Student: What surface does this minibinder cover on the Xcc1710-like domain-containing protein from Thiolapillus brandeum? These are the starting sequences.

Target: MKFAQDHINSKYVIEACEPGRIQVASQIFSHNMLIMPERLLQPWEVTSMDELSTRQLHALATHEPDVIILGTGQHQVFPHPSLFKPLMQAGIGWEVMPTDAACRTYNILHGEDRRVLAALIL

Binder: SSERRISLAIQKYVIKLFKLMKKGASKEEREKLLREYEEEFKKLLKEHPEAFKKVFKQFKEVFEEAQ

Structure prediction before any mutation:
């Protein structure tokens, strides 16, 4: 028996990133969101860095990415490493940066065929 | 920032260490991994001693709790 390969070749690339808005797949989004090469999830339930918890990072780990890029909005934030315990336990790398830098980093990693998940606070 | 560079370096080491320990890695394998990072850690400690000690302690505590 032959299984058809998934031919959804829409690789989500971030086309533009501005304060409060992001362009993906020729659409403008103004909600916090998760972006993977094969999948786009919005709205992301997290509304701010102050709300982000280990439970929510655990949920991100269930997507089994190689690396998570966390976009913190317009300001750089330096969370305590304890927040990322679920990623550490899952062997998933992470990087934290302002969202405009996160968008650029996502595109670079995606272009290198890395399994990257961008978790973006706009 | 110096704290960000330090955090990224320690994070890479800790994630690989977690993967090795899940496989039941020997003491020799764990020591080999540390040697891969020693030169970078020594450089960061020399350049930013207080920041390195702070961040290293934070990761060590999280690692021990996650074990």

Tutor: It covers a short target helix carrying Pro81, Lys85, Met88 and Gln89, the loops on either side, and a strand carrying Trp94 and Glu95. The binder meets these with its first and third helices. It has 67 residues, so any higher number belongs to the target. All structures and outcomes here are computed rather than measured, with each effect judged by comparing predicted interfaces. Each design is compared with the template, the best one so far.

Student: What does R4M/K19S do?

Tutor: It ranks lower. The binder's Met4 settles against the target's Gln76 and Phe78, where Arg4 only grazed the strand. But Ser19 loses Lys19's hydrogen bond to the Gly91 backbone, and Gln11 loses its bond to the Trp94 backbone. Those losses may outweigh the gain.

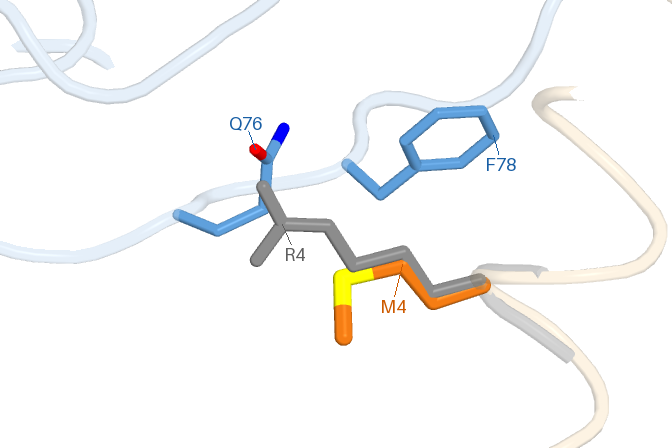
R4M near the target's Gln76 and Phe78, overlaid on the new pose, with the old side chain gray, the new one orange and target residues blue. The close-ups each come from a single predicted structure, whose polar contacts are dashed; the description keeps to bonds found in a majority of the models.

Student: And F18H/F59H?

Tutor: The modelled interaction gets much weaker. The binder's Phe18 lay against Met88 and Gln89, and Phe59 against Pro81, Met88 and Trp94. With both replaced, the binder has no reliable placement. Histidine is smaller and more polar, probably a poor cover for this greasy patch.

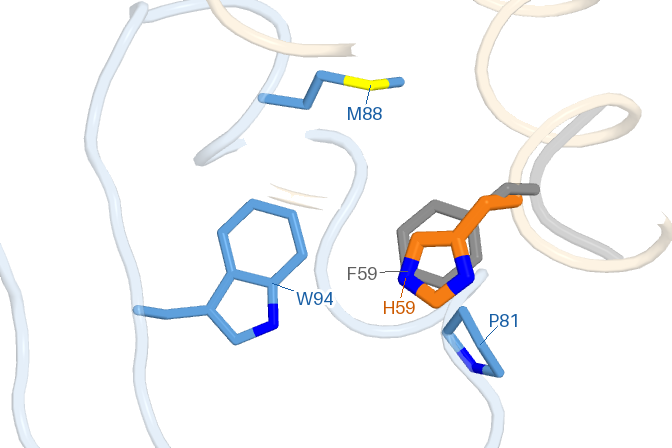
F59H with the target's Pro81, Met88 and Trp94.

Student: What about F59Y alone?

Tutor: That is expected to help, and it becomes the template. Tyrosine keeps the ring against Pro81, Met88 and Trp94 and adds a hydroxyl. The contacts don't explain the gain, especially as the binder's Glu65 and Ala66 let go of the target's Lys85.

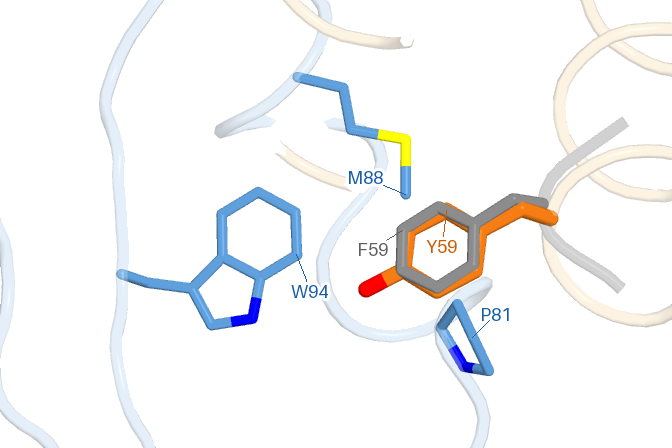
F59Y with the target's Pro81, Met88 and Trp94.

Student: How does R5L/S7R fare?

Tutor: It ranks higher, and both swaps carry forward. Position 5 stays off the target, but Arg7 reaches Phe78, which Ser7 did not. Arginine's long, flat-ended side chain suits an aromatic face, a plausible source of the gain. Glu65 also regains its salt bridge with Lys85, though Tyr59 loses Met88 and Trp94.

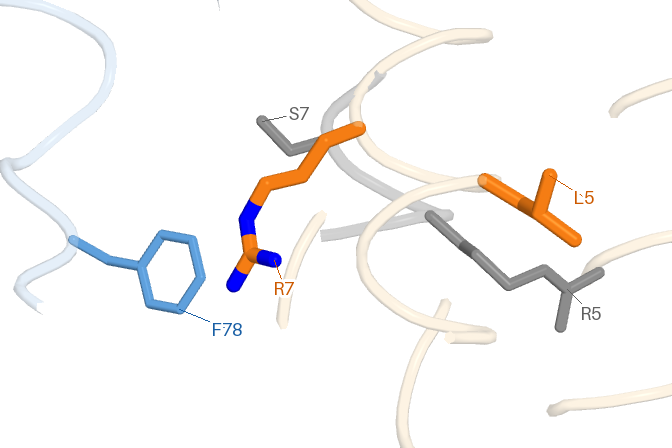
S7R and R5L with the target's Phe78.

Student: What happens with L8Q/F18Y?

Tutor: The modelled interaction gets weaker. Gln8 hydrogen-bonds to the target's Glu95, where Leu8 rested against it, and Tyr18 keeps Phe18's partners, Met88 and Gln89. Both swaps add polarity, and shielding polar groups from water may cost more than the bond repays.

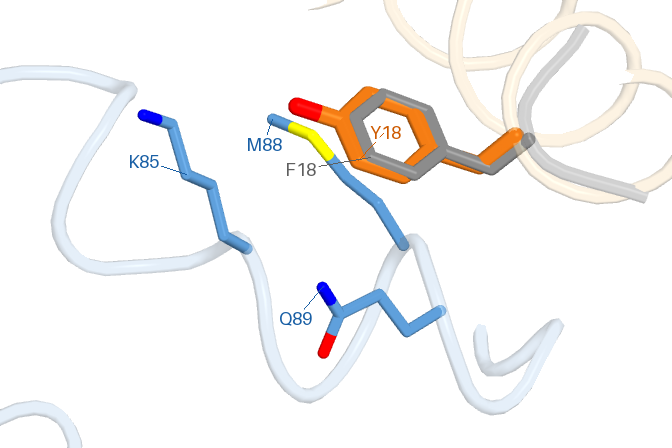
F18Y with the target's Lys85, Met88 and Gln89.

Student: And R7L/E65W?

Tutor: That is expected to hurt badly. Leu7 gives up Arg7's contact with Phe78. Trp65 still touches the target's Lys85 but lacks the charge for Glu65's salt bridge. Either loss could matter.

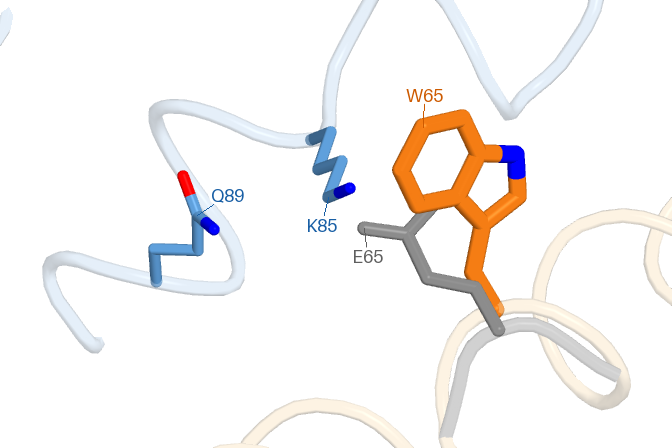
E65W with the target's Lys85 and Gln89.

Student: Where does F18V/E61R land?

Tutor: Far lower. Val18 only brushes Met88 and Gly91, and Arg61 loses Glu61's faint contact with His80 and Ser82. The binder shifts, breaking the salt bridge from its Arg4 to Glu95. Valine may be too short to fill the ring's space.

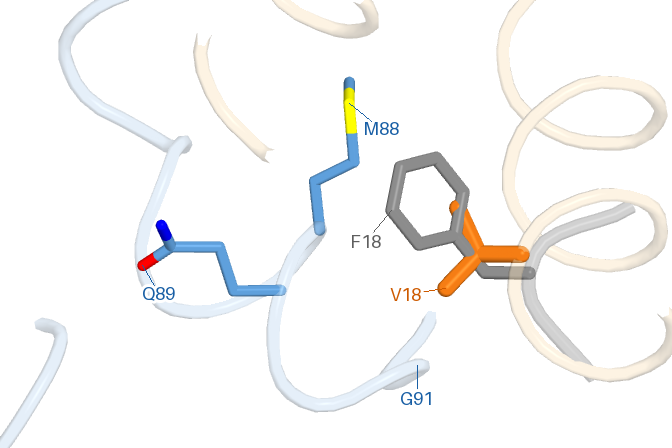
F18V overlaid on the new pose, with the target's Met88, Gln89 and Gly91.

Student: What comes of L33A/A66S?

Tutor: The modelled interaction gets stronger, making this the template. Position 33, on the binder's second helix, touches no target residue either way. Ala66 had no lasting contact in the previous template, whereas Ser66's hydroxyl accepts a hydrogen bond from Lys85. Tyr59 recovers Met88 and Trp94, while Glu65 loses its salt bridge. The serine may contribute, but it isn't tested alone.

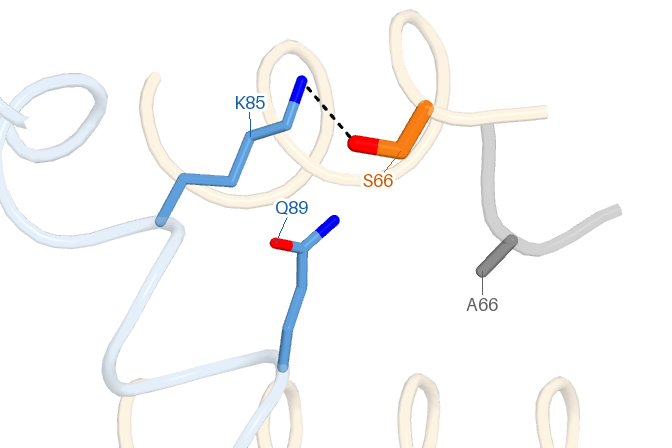
A66S overlaid on the new pose, with the target's Lys85 and Gln89.

Student: What does E38G do?

Tutor: It ranks much lower. Neither Glu38 nor Gly38 touches the target, yet the binder shifts: Gln11 stops resting on Trp94, and Val14 leaves Met88. Glycine favors helices poorly, so it may loosen the second helix, which supports the two that make contact.

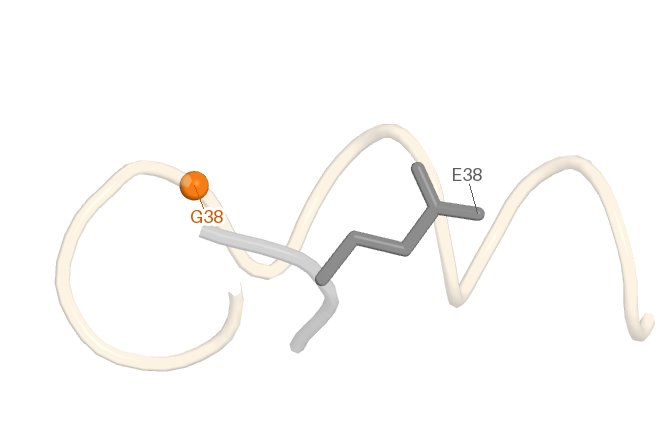
E38G overlaid on the new pose, with no target residue close enough to draw.

Student: And R4M/Y59H?

Tutor: The pair is expected to hurt greatly, and the prediction cannot settle on a placement. The swaps remove the charge that paired Arg4 with Glu95 and shrink the ring facing Pro81, Met88 and Trp94. Each has appeared in a lower-ranking pair before, so neither takes sole blame.

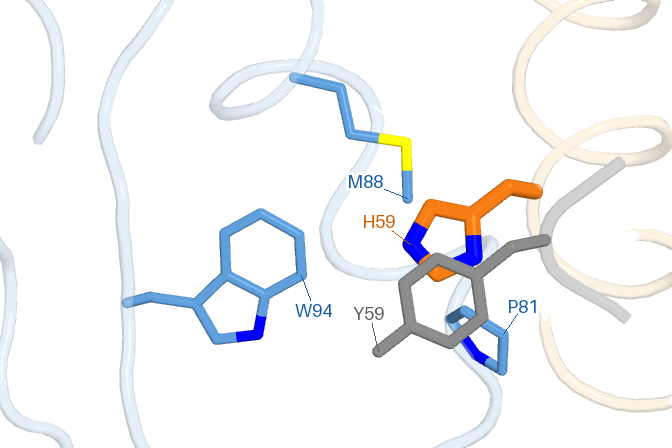
Y59H laid onto the template's pose, with the target's Pro81, Met88 and Trp94.

Student: How about V14E?

Tutor: The modelled interaction becomes far weaker, with no dependable pose. The binder's Val14 sat against the target's Met88. Glutamate would put a charge beside that nonpolar side chain, so this single swap suggests the spot needs to stay hydrophobic.

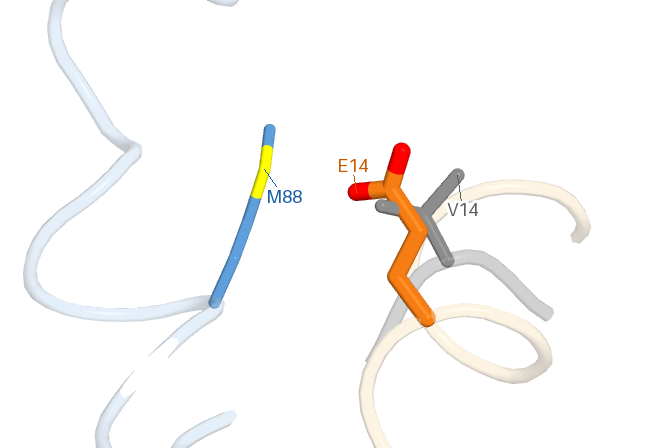
V14E laid onto the template's pose, with the target's Met88.

Student: What about F18L/Y59H?

Tutor: It ranks far lower, and the binder's placement is again uncertain. Both replaced rings bordered the target's Met88. Leucine keeps the hydrophobicity but not the flat face, though His59 could account for the drop by itself.

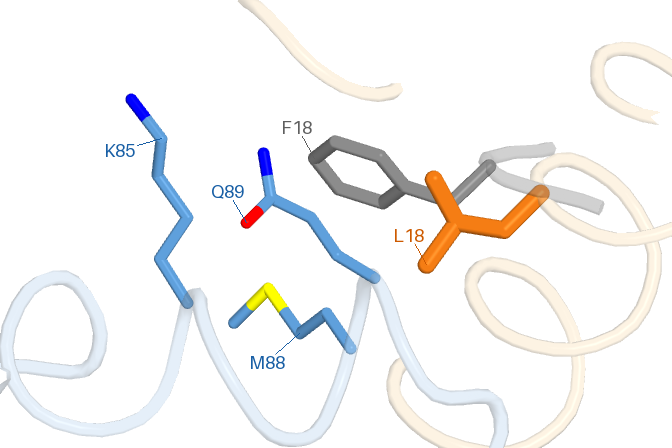
F18L laid onto the template's pose, with the target's Lys85, Met88 and Gln89.

Student: And L8E/F18Y?

Tutor: Expect that to hurt a lot. Replacing Leu8 with glutamate puts a negative charge near the target's Glu95, and Arg4's salt bridge to it disappears. Tyr18 keeps Met88 and Gln89. Repulsion plausibly explains why this drop exceeds that of L8Q/F18Y, although the templates differ.

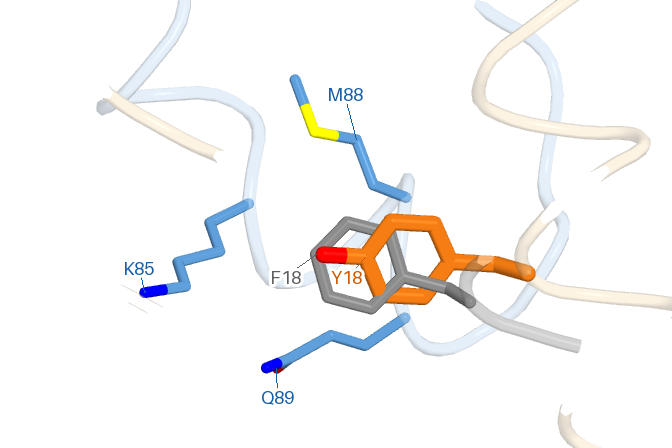
F18Y with the target's Lys85, Met88 and Gln89.

Student: What is the effect of I15F/V62I?

Tutor: The modelled interaction weakens sharply, leaving no trustworthy pose. The binder's Ile15 lay against Gly91, and Val62 nestled among Pro81, Ser82, Lys85 and Met88. Both swaps add bulk, so one or both sites may lack spare room.

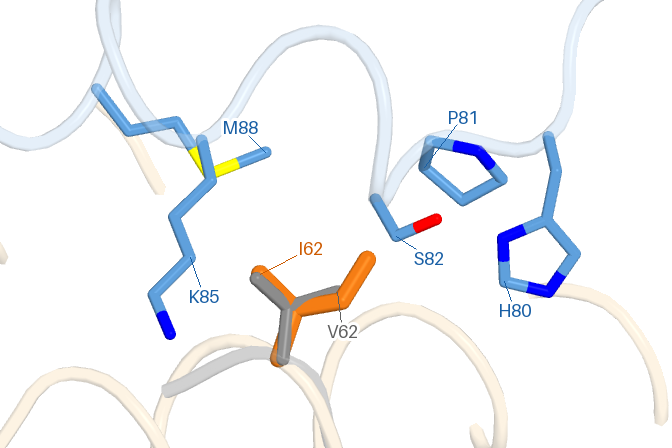
V62I with the target's His80, Pro81, Ser82, Lys85 and Met88.

Student: How does F18I/Y59L do?

Tutor: It ranks much lower, and the binder finds no convincing position. Both side chains remain hydrophobic, but the rings flanking the target's Met88 are gone. That suggests size and shape matter here along with greasiness.

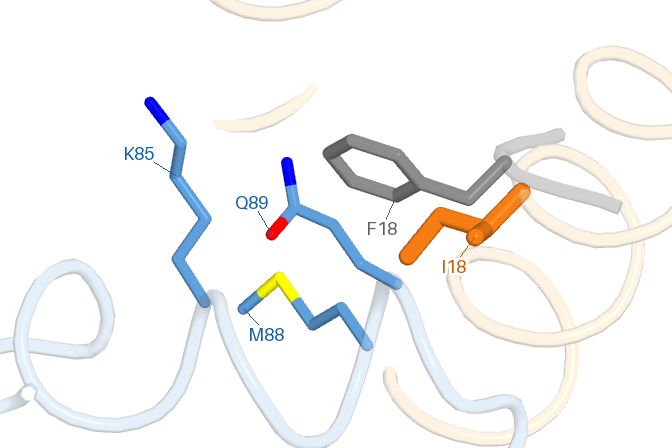
F18I laid onto the template's pose, with the target's Lys85, Met88 and Gln89.

Student: And L8Q/S66K?

Tutor: These are expected to hurt substantially. Gln8 again trades leucine's packing for a hydrogen bond to Glu95. Lys66 loses serine's bond and only skims the target's Lys85, whose like charge may repel it. Tyr59 also leaves Trp94, and Val62 leaves Met88.

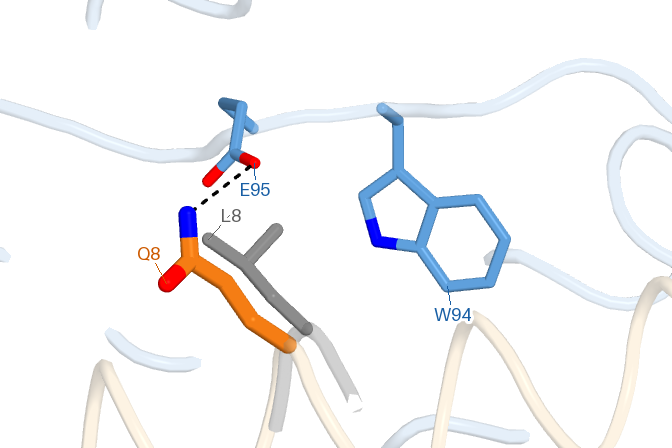
L8Q with the target's Trp94 and Glu95.

Student: What does Q11M/Y59F change?

Tutor: The ranking is about level, so the template stays. Met11 lies along Gly93 and Trp94 as Gln11 did, without the hydrogen bond to the target's backbone. Phe59 keeps tyrosine's partners. That bond looks dispensable here, though the two swaps could offset each other.

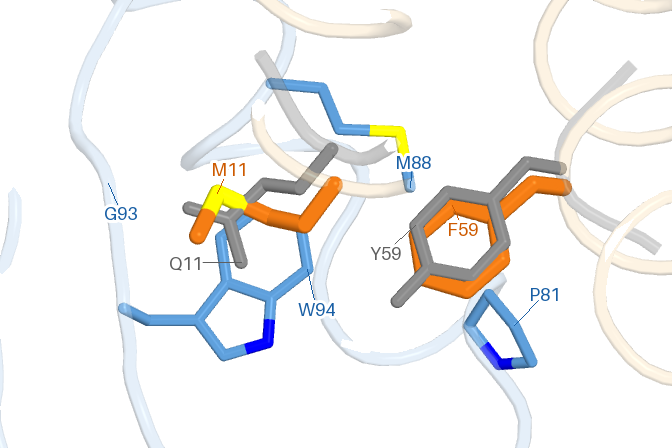
Y59F and Q11M with the target's Pro81, Met88, Gly93 and Trp94.

Student: What about Q58M/F63Y?

Tutor: The modelled interaction gets stronger, and both swaps join the template. Met58 meets the target's His80 and Pro81 as Gln58 did, and its nonpolar chain may suit those rings better. Position 63 stays off the target, and Tyr59 loses Trp94, so the contacts leave the cause open.

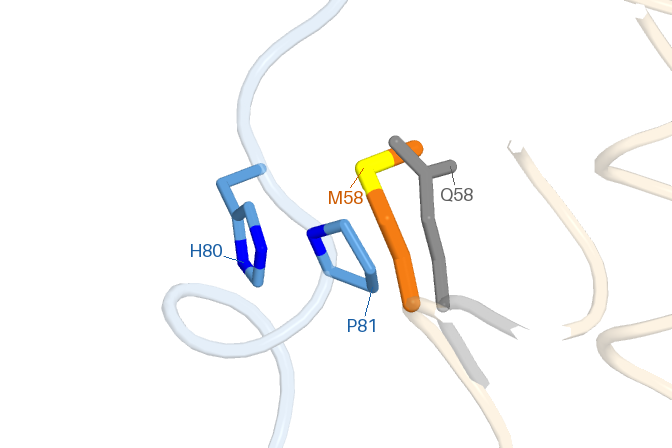
Q58M with the target's His80 and Pro81.

Student: And Q11V/M58I?

Tutor: It ranks far lower, with no reliable pose. Gln11 reached the target's Trp94, and Met58 reached His80 and Pro81. Both replacements branch near the backbone, reach less far and favor helices less. Since Met11 was tolerated, shape seems likelier than the missing hydrogen bond to explain it.

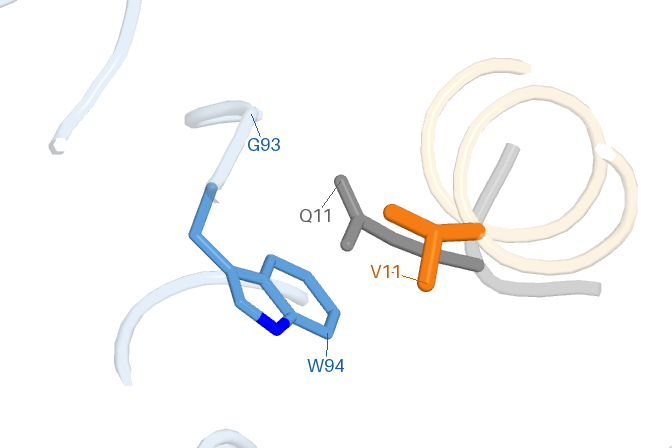
Q11V with the target's Gly93 and Trp94.

Student: Which design is best overall?

Tutor: The one carrying R5L/S7R/L33A/Q58M/F59Y/F63Y/A66S. It ranks far higher than the start, and its interface is confidently predicted.

Final binder: SSERLIRLAIQKYVIKLFKLMKKGASKEEREKALREYEEEFKKLLKEHPEAFKKVFKMYKEVYEESQ

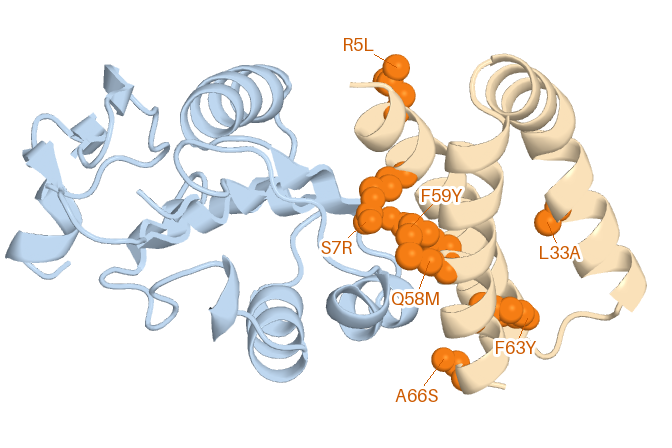
The whole final complex, with the target pale blue, the binder pale orange and side chains that differ from the start as orange spheres.

Student: So what does this target want from a binder?

Tutor: The predictions favor a hydrophobic center around the target's Met88 and Pro81: Val14, Phe18, a tyrosine or phenylalanine at 59, and compact Val62, with Ile15 against Gly91 and Trp94. Long, unbranched side chains suit binder positions 11 and 58, facing Trp94 and His80 respectively.

At the edges, they favor Arg7 on the target's Phe78, Arg4 and Leu8 at Glu95, and a small hydrogen-bonding Ser66 at Lys85. The binder's Glu3 also touches Phe78, and its Lys22 bonds to the Gln89 backbone, but neither is varied.

They disfavor glutamate at 14 and glycine at 38, each tested alone. The evidence from paired swaps is less certain, but it argues against losing the rings at 18 and 59, histidine at 59, extra bulk at 15 and 62, and like charges beside the target's Glu95 or Lys85.